Tuning a nanobody against a LysM domain protein

The target, a LysM peptidoglycan-binding domain-containing protein from Desulfarculus (possibly one domain of it): MPTTYTVEKCDDLWSISAKPQIYNDPWLWCLLYNANKDKIKNPNKLKVGTVLTVPRGVSDADKADARKCSMKFPKYMPPKGAKRYCPPK

The starting binder, a 120-residue nanobody: QVQLQESGGGLVQAGGSLRLSCAASGSIGNIVSMGWYRQAPGKQRELVAHSNNTGATLYADSVKGRFTISRDNAKNTVYLQMNSLKPEDTAVYYCNAYIYDDRTGYRDYWGQGTQVTVSS

The predicted pose of the binder on its target:
């Protein structure tokens, strides 16, 4: 399982955390945020090419805490009419 | 093109129960997580409950033990059973689905909202 992830076009922490090779759970994204605070100012706006540390060996208790952390952030809602479609390669 | 259709909102007395439903339709890929947010006047939208595709659930502390989320994956539908309702549960409840599709990647979808009003 990878210990780093390089941010790609159209990524946010939710989508990265959801990837099967990362956590397979979008609600664990605070694990990424907390480990990469020096590189991430807005969890909904990531710079393409940023190399994120991916914590591994996380206990069930720490996962529960991460989900509580993730719940505290307002979910980004694009303005009405904004296009968030990111086409496949 | 995914649409979320909510139902089950209404007016109920404190202590009562209500069951919300939200069905996803259209070009549905993989529903990664599905659940409910709510927004009371003058407040930010807050998570109520979510259920992911591995069966894990999460609840806001304010609703634990009173609300139960469940999914019917064959119908692409999520339910929220709300018991022991309190006036502070009064809000517009929004269905939310986080969906992966090969054409669009990961995307959030939102319902139009359904009003829940709890009278004392």
């Amino acid at each position: 399982m990878p210990t780093t992830y390089t941010v790609e076009k159209c990524d946010d922490l939710w989508s990265i955390s959801a990837k099967p090779q990362i956590y397979n759970d979008p609600w664990l994204w605070c694990l990424l945020y907390n480990a990469n605070k020096d590189k991430i100012k807005n969890p909904n706006k990531l710079k393409v090419g940023t190399v994120l540390t991916v914590p591994r060996g996380v206990s069930d208790a720490d996962k529960a805490d991460a989900r509580k952390c993730s719940m505290k952030f307002p979910k980004y809602m694009p303005p009405k009419g904004a296009k968030r479609y990111c086409p496949p390669k | 093109q995914v649409q979320l259709q909510e139902s089950g909102g209404g007016l109920v007395q404190a202590g009562g129960s209500l069951r919300l439903s939200c069905a996803a339709s259209g070009s549905i890929g993989n529903i990664v997580s599905m659940g409910w947010y709510r927004q009371a006047p003058g407040k930010q939208r807050e998570l109520v409950a979510h259920s992911n595709n591995t069966g894990a659930t999460l609840y806001a502390d304010s609703v634990k033990g009173r609300f139960t989320i469940s999914r019917d994956n064959a119908k692409n539908t999520v339910y929220l059973q709300m018991n022991s309702l309190k006036p502070e549960d009064t809000a517009v409840y929004y269905c939310n689905a986080y969906i992966y599709d090969d054409r669009t990647g990961y995307r959030d979808y939102w319902g139009q909202g359904t009003q829940v009003t709890v009278s004392s």

At the outset, the binder's CDR1 and CDR2 sit against target Pro26 and Trp27, CDR3 reaches the helix carrying target Trp14, Ser15 and Ala18, and framework side chains meet target Met71, Lys75 and Met77. Numbering runs sequentially along each chain, with no antibody scheme. Every structure and binding effect here is computed, and none was measured. Each variant places its replacements in the best binder so far, called the reference.

1. Is complex formation favoured or disfavoured by Asp102→Tyr? This CDR3 aspartate only grazes target Pro88. Result: Neither; predicted formation is unaffected, and the reference stays. Tyrosine is just as marginal, suggesting that this position lies outside the working interface.

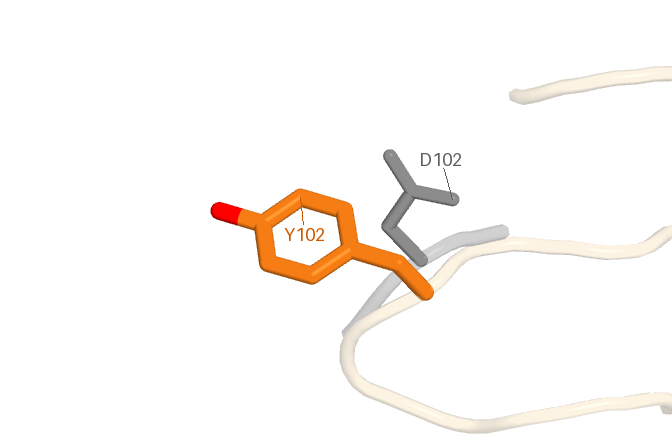
Asp102→Tyr, with the old side chain gray and the new one orange; target residues, blue in these close-ups, are too distant to appear. These views use one predicted model apiece and draw its polar contacts as dashes; a bond that most other predictions lack is treated as absent in the text.

2. Does Asn96→Ser reduce binding? Asn96, in CDR3, makes faint contact with target Lys75. Result: No, predicted binding holds, and the reference is unchanged. Serine has no steady partner, and binder Tyr37 and Trp110 stop packing on that lysine, at little apparent cost.

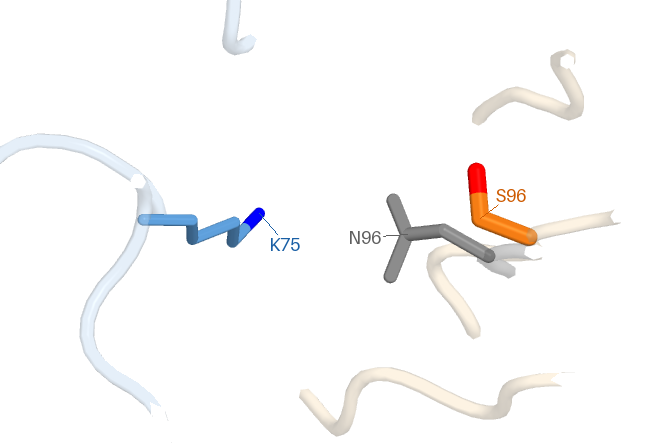
Asn96→Ser beside target Lys75.

3. Does binding survive Asn52→Leu + Ala56→Arg intact? In CDR2, Asn52 brushes target Asp25, while Ala56 has no steady contact. Result: Yes, and predicted binding improves greatly, making this the reference. Leucine packs against target Asp25 and Trp27, and arginine lies along target Arg67 despite their like charges. Covering more surface probably helps, though neither replacement can be credited alone.

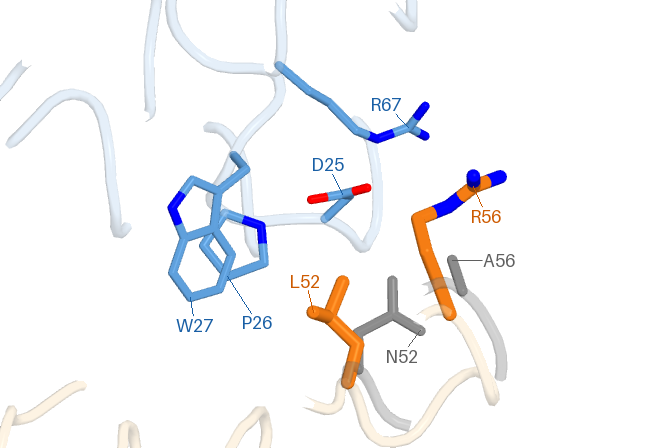
Asn52→Leu + Ala56→Arg with target Asp25, Pro26, Trp27 and Arg67.

4. How does Ser33→Thr + Leu52→Ile alter the interaction? Ser33 in CDR1 and Leu52 both rest on target Trp27, and Leu52 also meets target Asp25. Result: The predicted interaction is greatly diminished, so both are dropped. Threonine contacts target Pro26 instead, isoleucine keeps only Trp27, and several framework contacts vanish. Both side chains branch close to the backbone, which may fit poorly here.

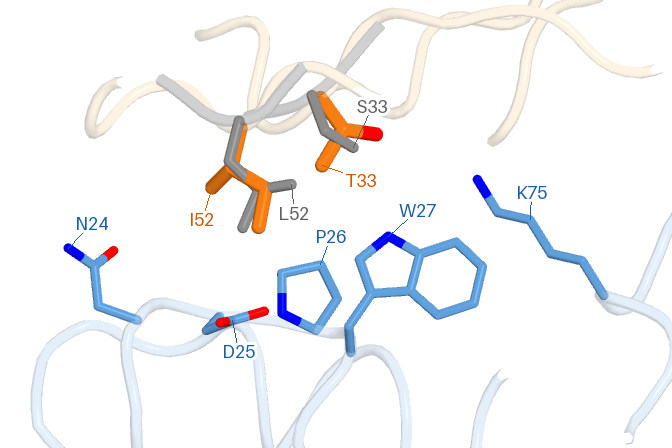
Ser33→Thr + Leu52→Ile near target Asp25, Pro26 and Trp27.

5. True or false: does Tyr98→Phe make a weaker binder? This CDR3 tyrosine packs on target Trp14 and Pro26 and hydrogen-bonds to the backbone of target Ser15. Result: False, it is predicted to be stronger and becomes the reference. Phenylalanine gives up the hydrogen bond but packs against all three residues plus target Ala18. Removing the hydroxyl likely lets the ring settle more closely against the helix.

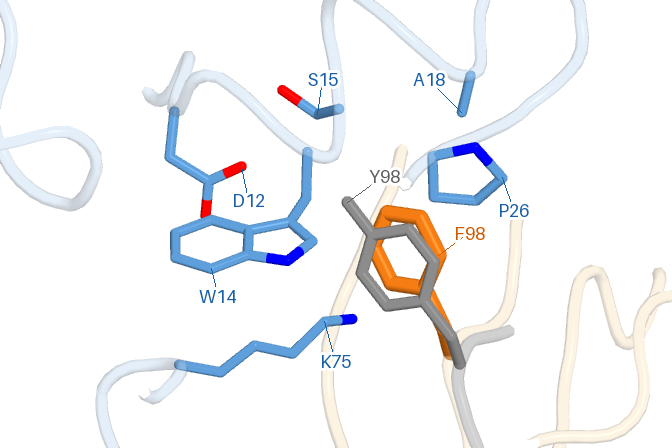
Tyr98→Phe among target Trp14, Ser15, Ala18 and Pro26.

6. What does Tyr106→Phe do to binding? In CDR3, Tyr106 lies across target Ser15, Ala18 and Lys19. Result: Nothing notable; predicted binding holds steady, and tyrosine stays. Phenylalanine keeps all these contacts, so the hydroxyl seems dispensable.

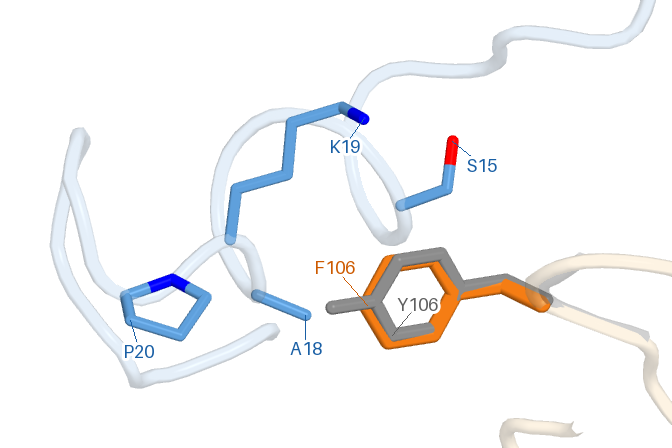
Tyr106→Phe against target Ser15, Ala18 and Lys19.

7. Is complex formation favoured or disfavoured by Tyr106→Leu? This replaces the same ring over target Ser15, Ala18 and Lys19. Result: Strongly disfavoured in the prediction, and not adopted. Leucine loses Lys19, and the reference's salt bridge from binder Arg56 to target Asp25 disappears. Being hydrophobic is apparently not enough without a ring's reach and flat face.

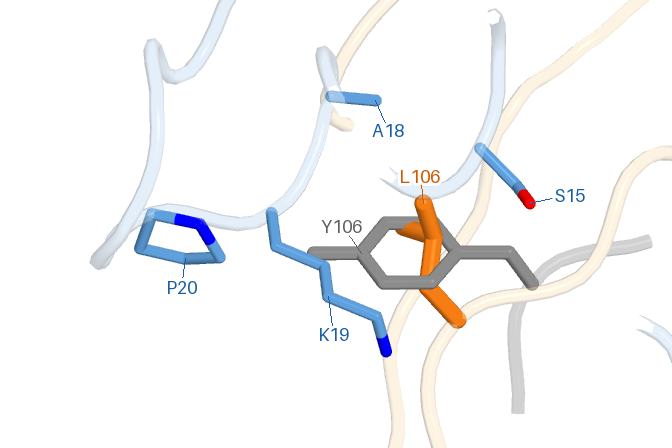
Tyr106→Leu against target Ser15, Ala18 and Lys19.

8. Does Arg56→Gly + Phe98→Met reduce binding? Arg56 engages target Asp25 and Arg67, while Phe98 covers target Trp14, Ser15, Ala18 and Pro26. Result: Yes, predicted binding falls sharply, and the reference stands. Glycine makes no steady contact, and methionine trades target Ser15 and Ala18 for Trp27 and Lys75. Either the lost salt bridge or the lost ring could be responsible.

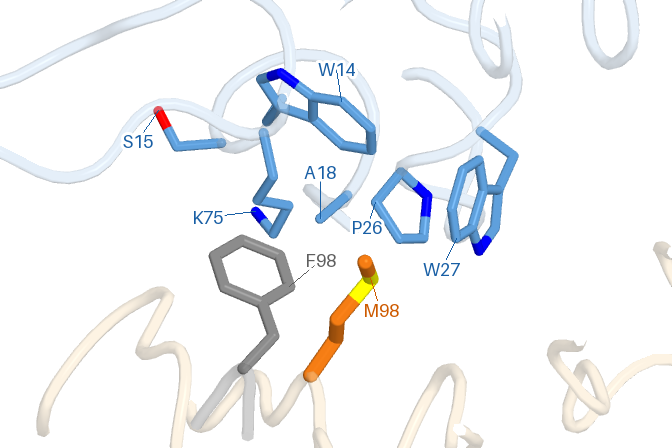
Phe98→Met, one of the two replacements, near target Trp14, Pro26, Trp27 and Lys75.

9. Does binding survive Arg103→Ser intact? This CDR3 arginine hardly reaches target Lys89. Result: Yes, intact as modelled, with no gain to carry forward. Serine forms a backbone-to-backbone hydrogen bond with that lysine, a contact that needs no particular side chain.

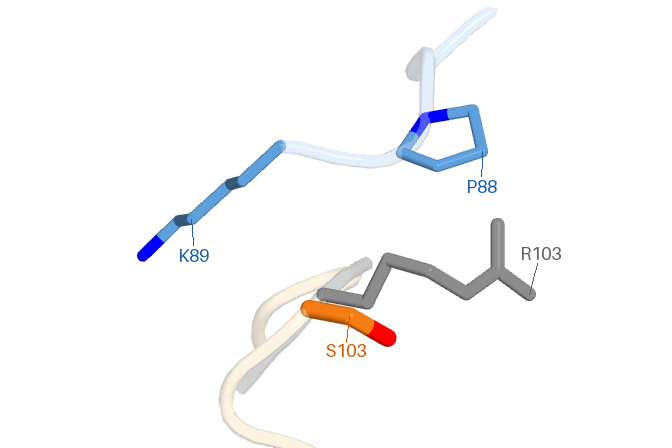
Arg103→Ser near target Pro88 and Lys89.

10. How does Asn96→Asp alter the interaction? Asn96 still only skims target Lys75. Result: The predicted interaction is much diminished, so asparagine stays. Aspartate gains a salt bridge to that lysine, and the contacts do not explain the loss. Since neutral serine is tolerated, the cost may come from burying a second negative charge by a lysine already paired with binder Asp108.

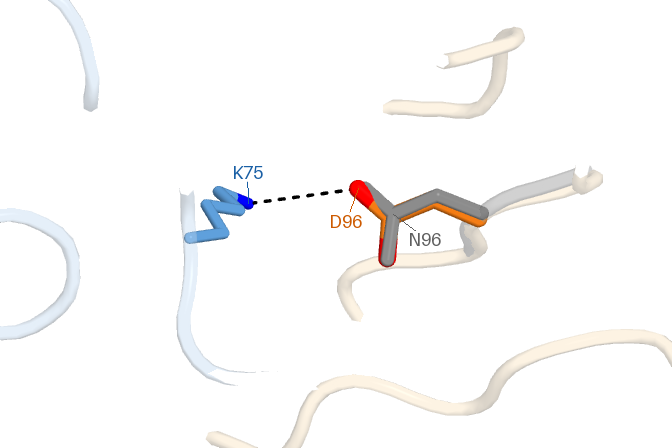
Asn96→Asp beside target Lys75.

11. True or false: does Leu52→Ala + Leu58→Tyr make a weaker binder? These CDR2 leucines share target Trp27, with Leu52 also on target Pro26 and Leu58 on target Met71. Result: True, it is predicted to be far weaker and is set aside. Alanine has no steady contact. Tyrosine keeps its packing, adds target Arg67 and hydrogen-bonds to target Asp25, which loses its bridge to binder Arg56. The additions may not repay those losses.

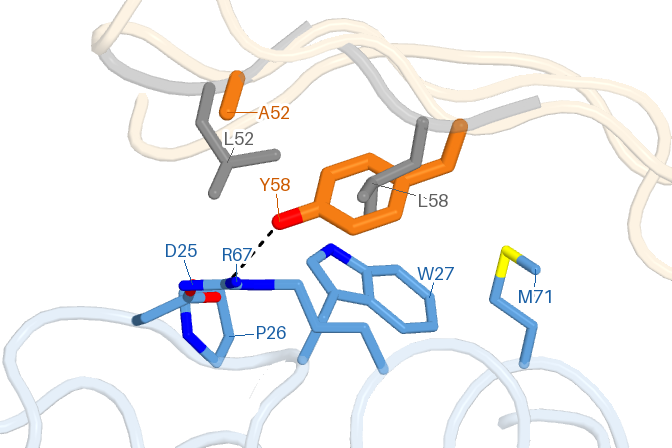
Leu52→Ala + Leu58→Tyr around target Asp25, Pro26, Trp27, Arg67 and Met71.

12. What does His50→Arg do to binding? His50, in CDR2, packs against target Trp27. Result: It weakens predicted binding severely, and histidine stays. The variant cannot be placed reliably on the target, so its contacts are unknown. A long, charged side chain may not fit where the compact ring sits.

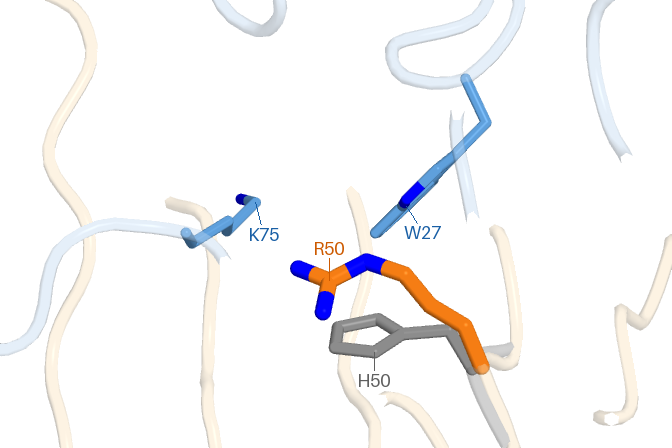
His50→Arg, laid onto the reference pose, near target Trp27 and Lys75.

13. Is complex formation favoured or disfavoured by Val32→Gly + Thr104→Ile? Val32 in CDR1 contacts target Pro26, and Thr104 in CDR3 contacts target Pro88. Result: Heavily disfavoured in the prediction; neither is kept. Glycine loses its contact, isoleucine only grazes target Cys86 to Pro88, and binder Phe98 slips off target Ser15 and Ala18. Uncovering Pro26 is one plausible cause, but the replacements are not separated.

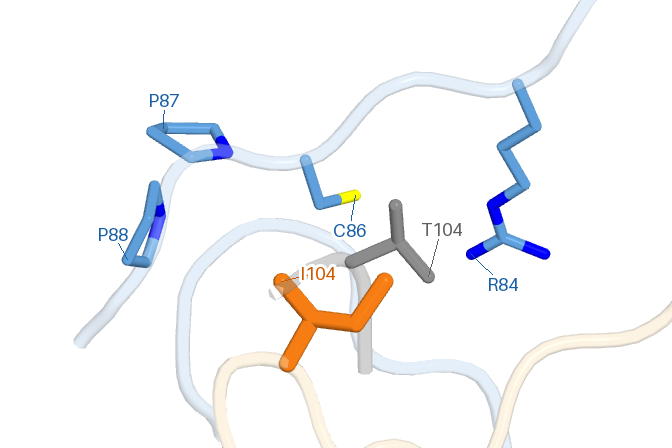
Thr104→Ile, one of the two replacements, near target Cys86, Pro87 and Pro88.

14. Does Tyr106→Asp reduce binding? The tyrosine spans target Ser15, Ala18 and Lys19. Result: Yes, predicted binding drops steeply, and the reference remains. Aspartate hydrogen-bonds to the Lys19 backbone but leaves Ala18, as does binder Phe98. Together with the phenylalanine and leucine variants, this points to a need for an aromatic ring.

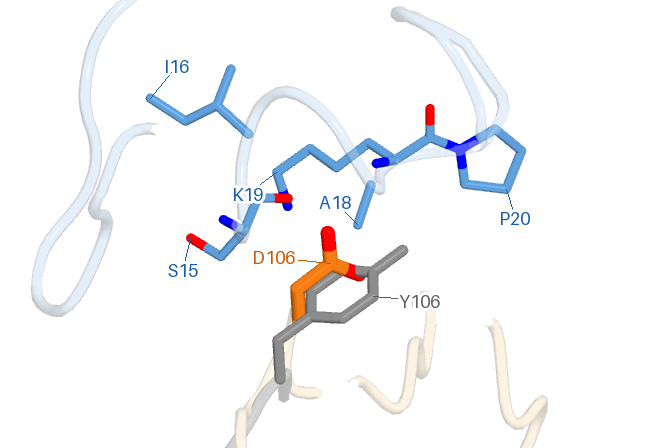
Tyr106→Asp against target Ser15, Ala18 and Lys19.

15. Does binding survive Ser33→Tyr intact? The small serine sits against target Trp27. Result: No, predicted binding weakens greatly, so serine stays. Tyrosine adds packing on target Pro26 and a hydrogen bond to target Lys75, but binder Tyr37, Leu52 and Phe98 each lose a contact. Its bulk probably displaces well-seated neighbours.

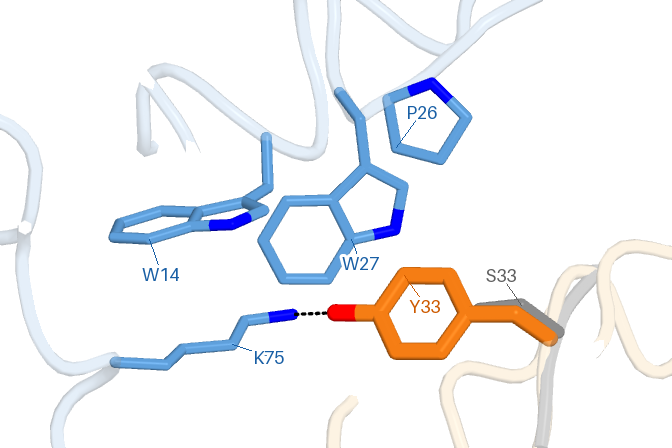
Ser33→Tyr among target Trp14, Pro26, Trp27 and Lys75.

16. How does Asp108→Gln alter the interaction? This CDR3 aspartate packs and forms a salt bridge with target Lys75, while lying near the like-charged target Asp12. Result: The predicted interaction is sharply diminished, and aspartate is retained. No dependable pose emerges. Neutral glutamine cannot form the salt bridge, which likely matters more than relieving the repulsion.

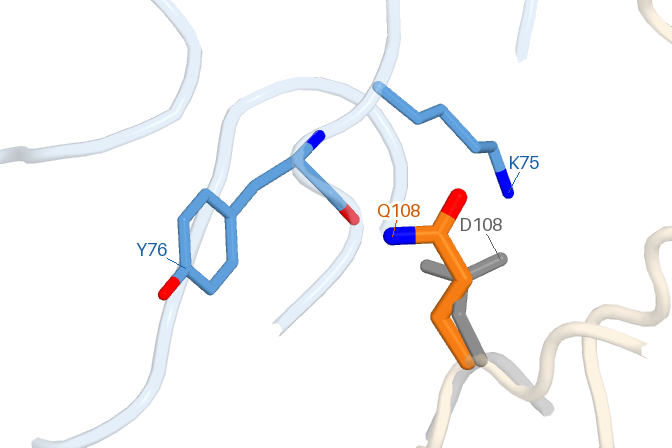
Asp108→Gln, laid onto the reference pose, beside target Lys75 and Tyr76.

17. True or false: does Tyr59→Arg + Arg107→Pro make a weaker binder? Tyr59 in CDR2 brushes target Met71, and Arg107 in CDR3 packs against the like-charged target Arg84. Result: True, predicted binding is much weaker, and both are discarded. Arg59 remains peripheral, proline has no steady contact, and the bridge from binder Arg56 to target Asp25 breaks. Proline may distort CDR3, though its effect is not isolated.

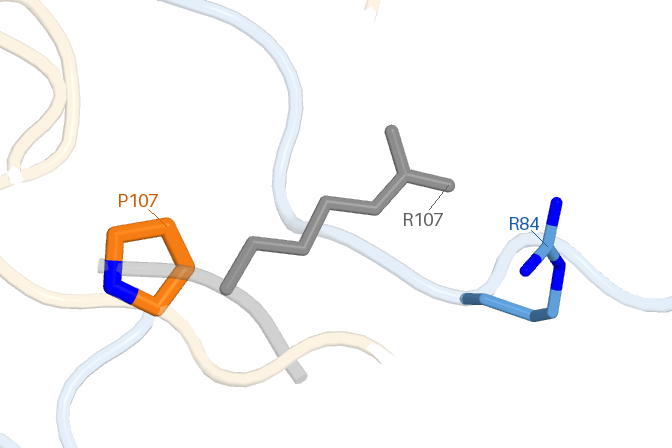
Arg107→Pro, one of the two replacements, near target Arg84.

18. What does Phe98→Tyr + Asp108→His do to binding? Phe98 covers target Trp14, Ser15, Ala18 and Pro26, and Asp108 pairs with target Lys75. Result: It weakens predicted binding greatly, leaving the reference in place. The pose shifts, tyrosine resumes its original contacts, and histidine packs on target Trp14 and Pro78 with no salt bridge. Tyrosine already fared worse than phenylalanine in variant 5, and losing the charge pair probably adds to the cost.

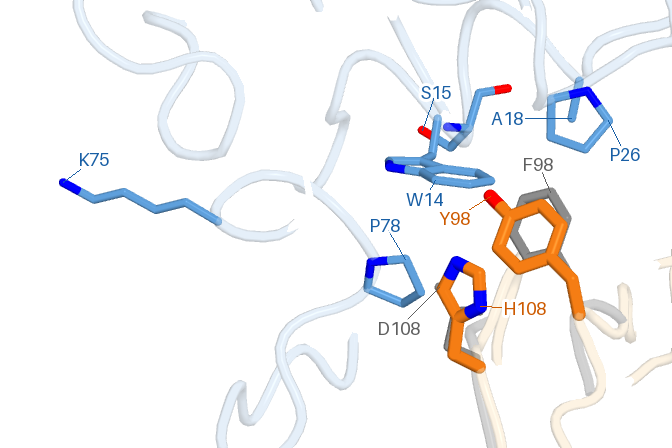
Phe98→Tyr + Asp108→His near target Trp14, Ser15, Pro26, Lys75 and Pro78.

19. Is complex formation favoured or disfavoured by Arg56→Ser + Phe98→Leu? Arg56 meets target Asp25 and Arg67, and Phe98 spans the target helix and Pro26. Result: Strongly disfavoured in the prediction, so neither is adopted. Serine has no steady partner, and leucine keeps only Pro26. As in variant 8, a salt bridge and a ring go together, so their shares of the loss are unknown.

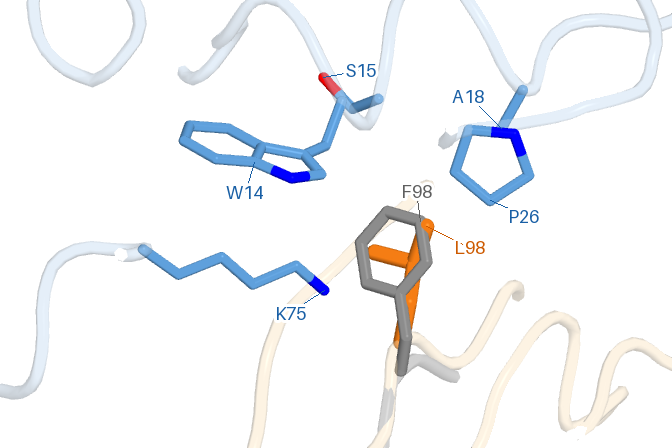
Phe98→Leu, one of the two replacements, near target Trp14, Ser15, Ala18 and Pro26.

The best design comes from variant 5 and carries Asn52→Leu + Ala56→Arg + Tyr98→Phe. Its interface is modelled with confidence, and it is predicted to bind far better than the start.

Its sequence: QVQLQESGGGLVQAGGSLRLSCAASGSIGNIVSMGWYRQAPGKQRELVAHSLNTGRTLYADSVKGRFTISRDNAKNTVYLQMNSLKPEDTAVYYCNAFIYDDRTGYRDYWGQGTQVTVSS

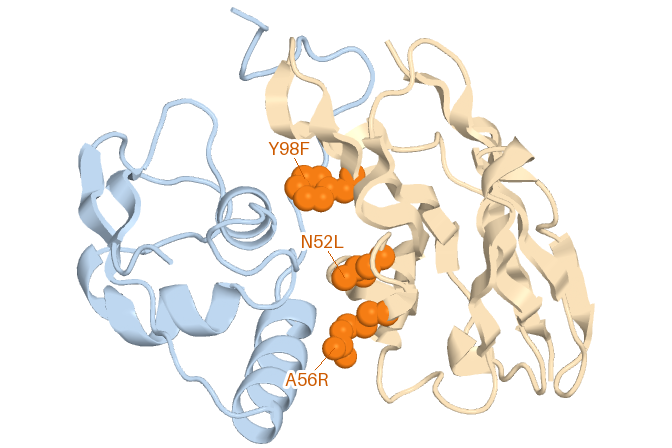
The final complex, with the target pale blue, the binder pale orange and the side chains that differ from the start as orange spheres.

So what does this target want? The predictions favour aromatic rings against its Trp14–Ala18 helix: phenylalanine at binder position 98, and tyrosine or phenylalanine at 106. Around target Pro26 and Trp27, they favour a small serine at 33 and histidine at 50, within the packing supplied by binder Val32, Leu52 and Leu58. Leu52 and Arg56, which bridges to target Asp25, are supported as a pair. Target Lys75 appears to want binder Asp108 as its charged partner, with the framework packing around that lysine and target Met77.

The predictions argue against bulk at binder position 33, arginine at 50, a negative charge at 96, a non-aromatic residue at 106 and loss of the charge at 108. Positions 102 and 103 look tolerant. Throughout, a new hydrogen bond or salt bridge is no guarantee of better predicted binding, especially when existing packing is lost.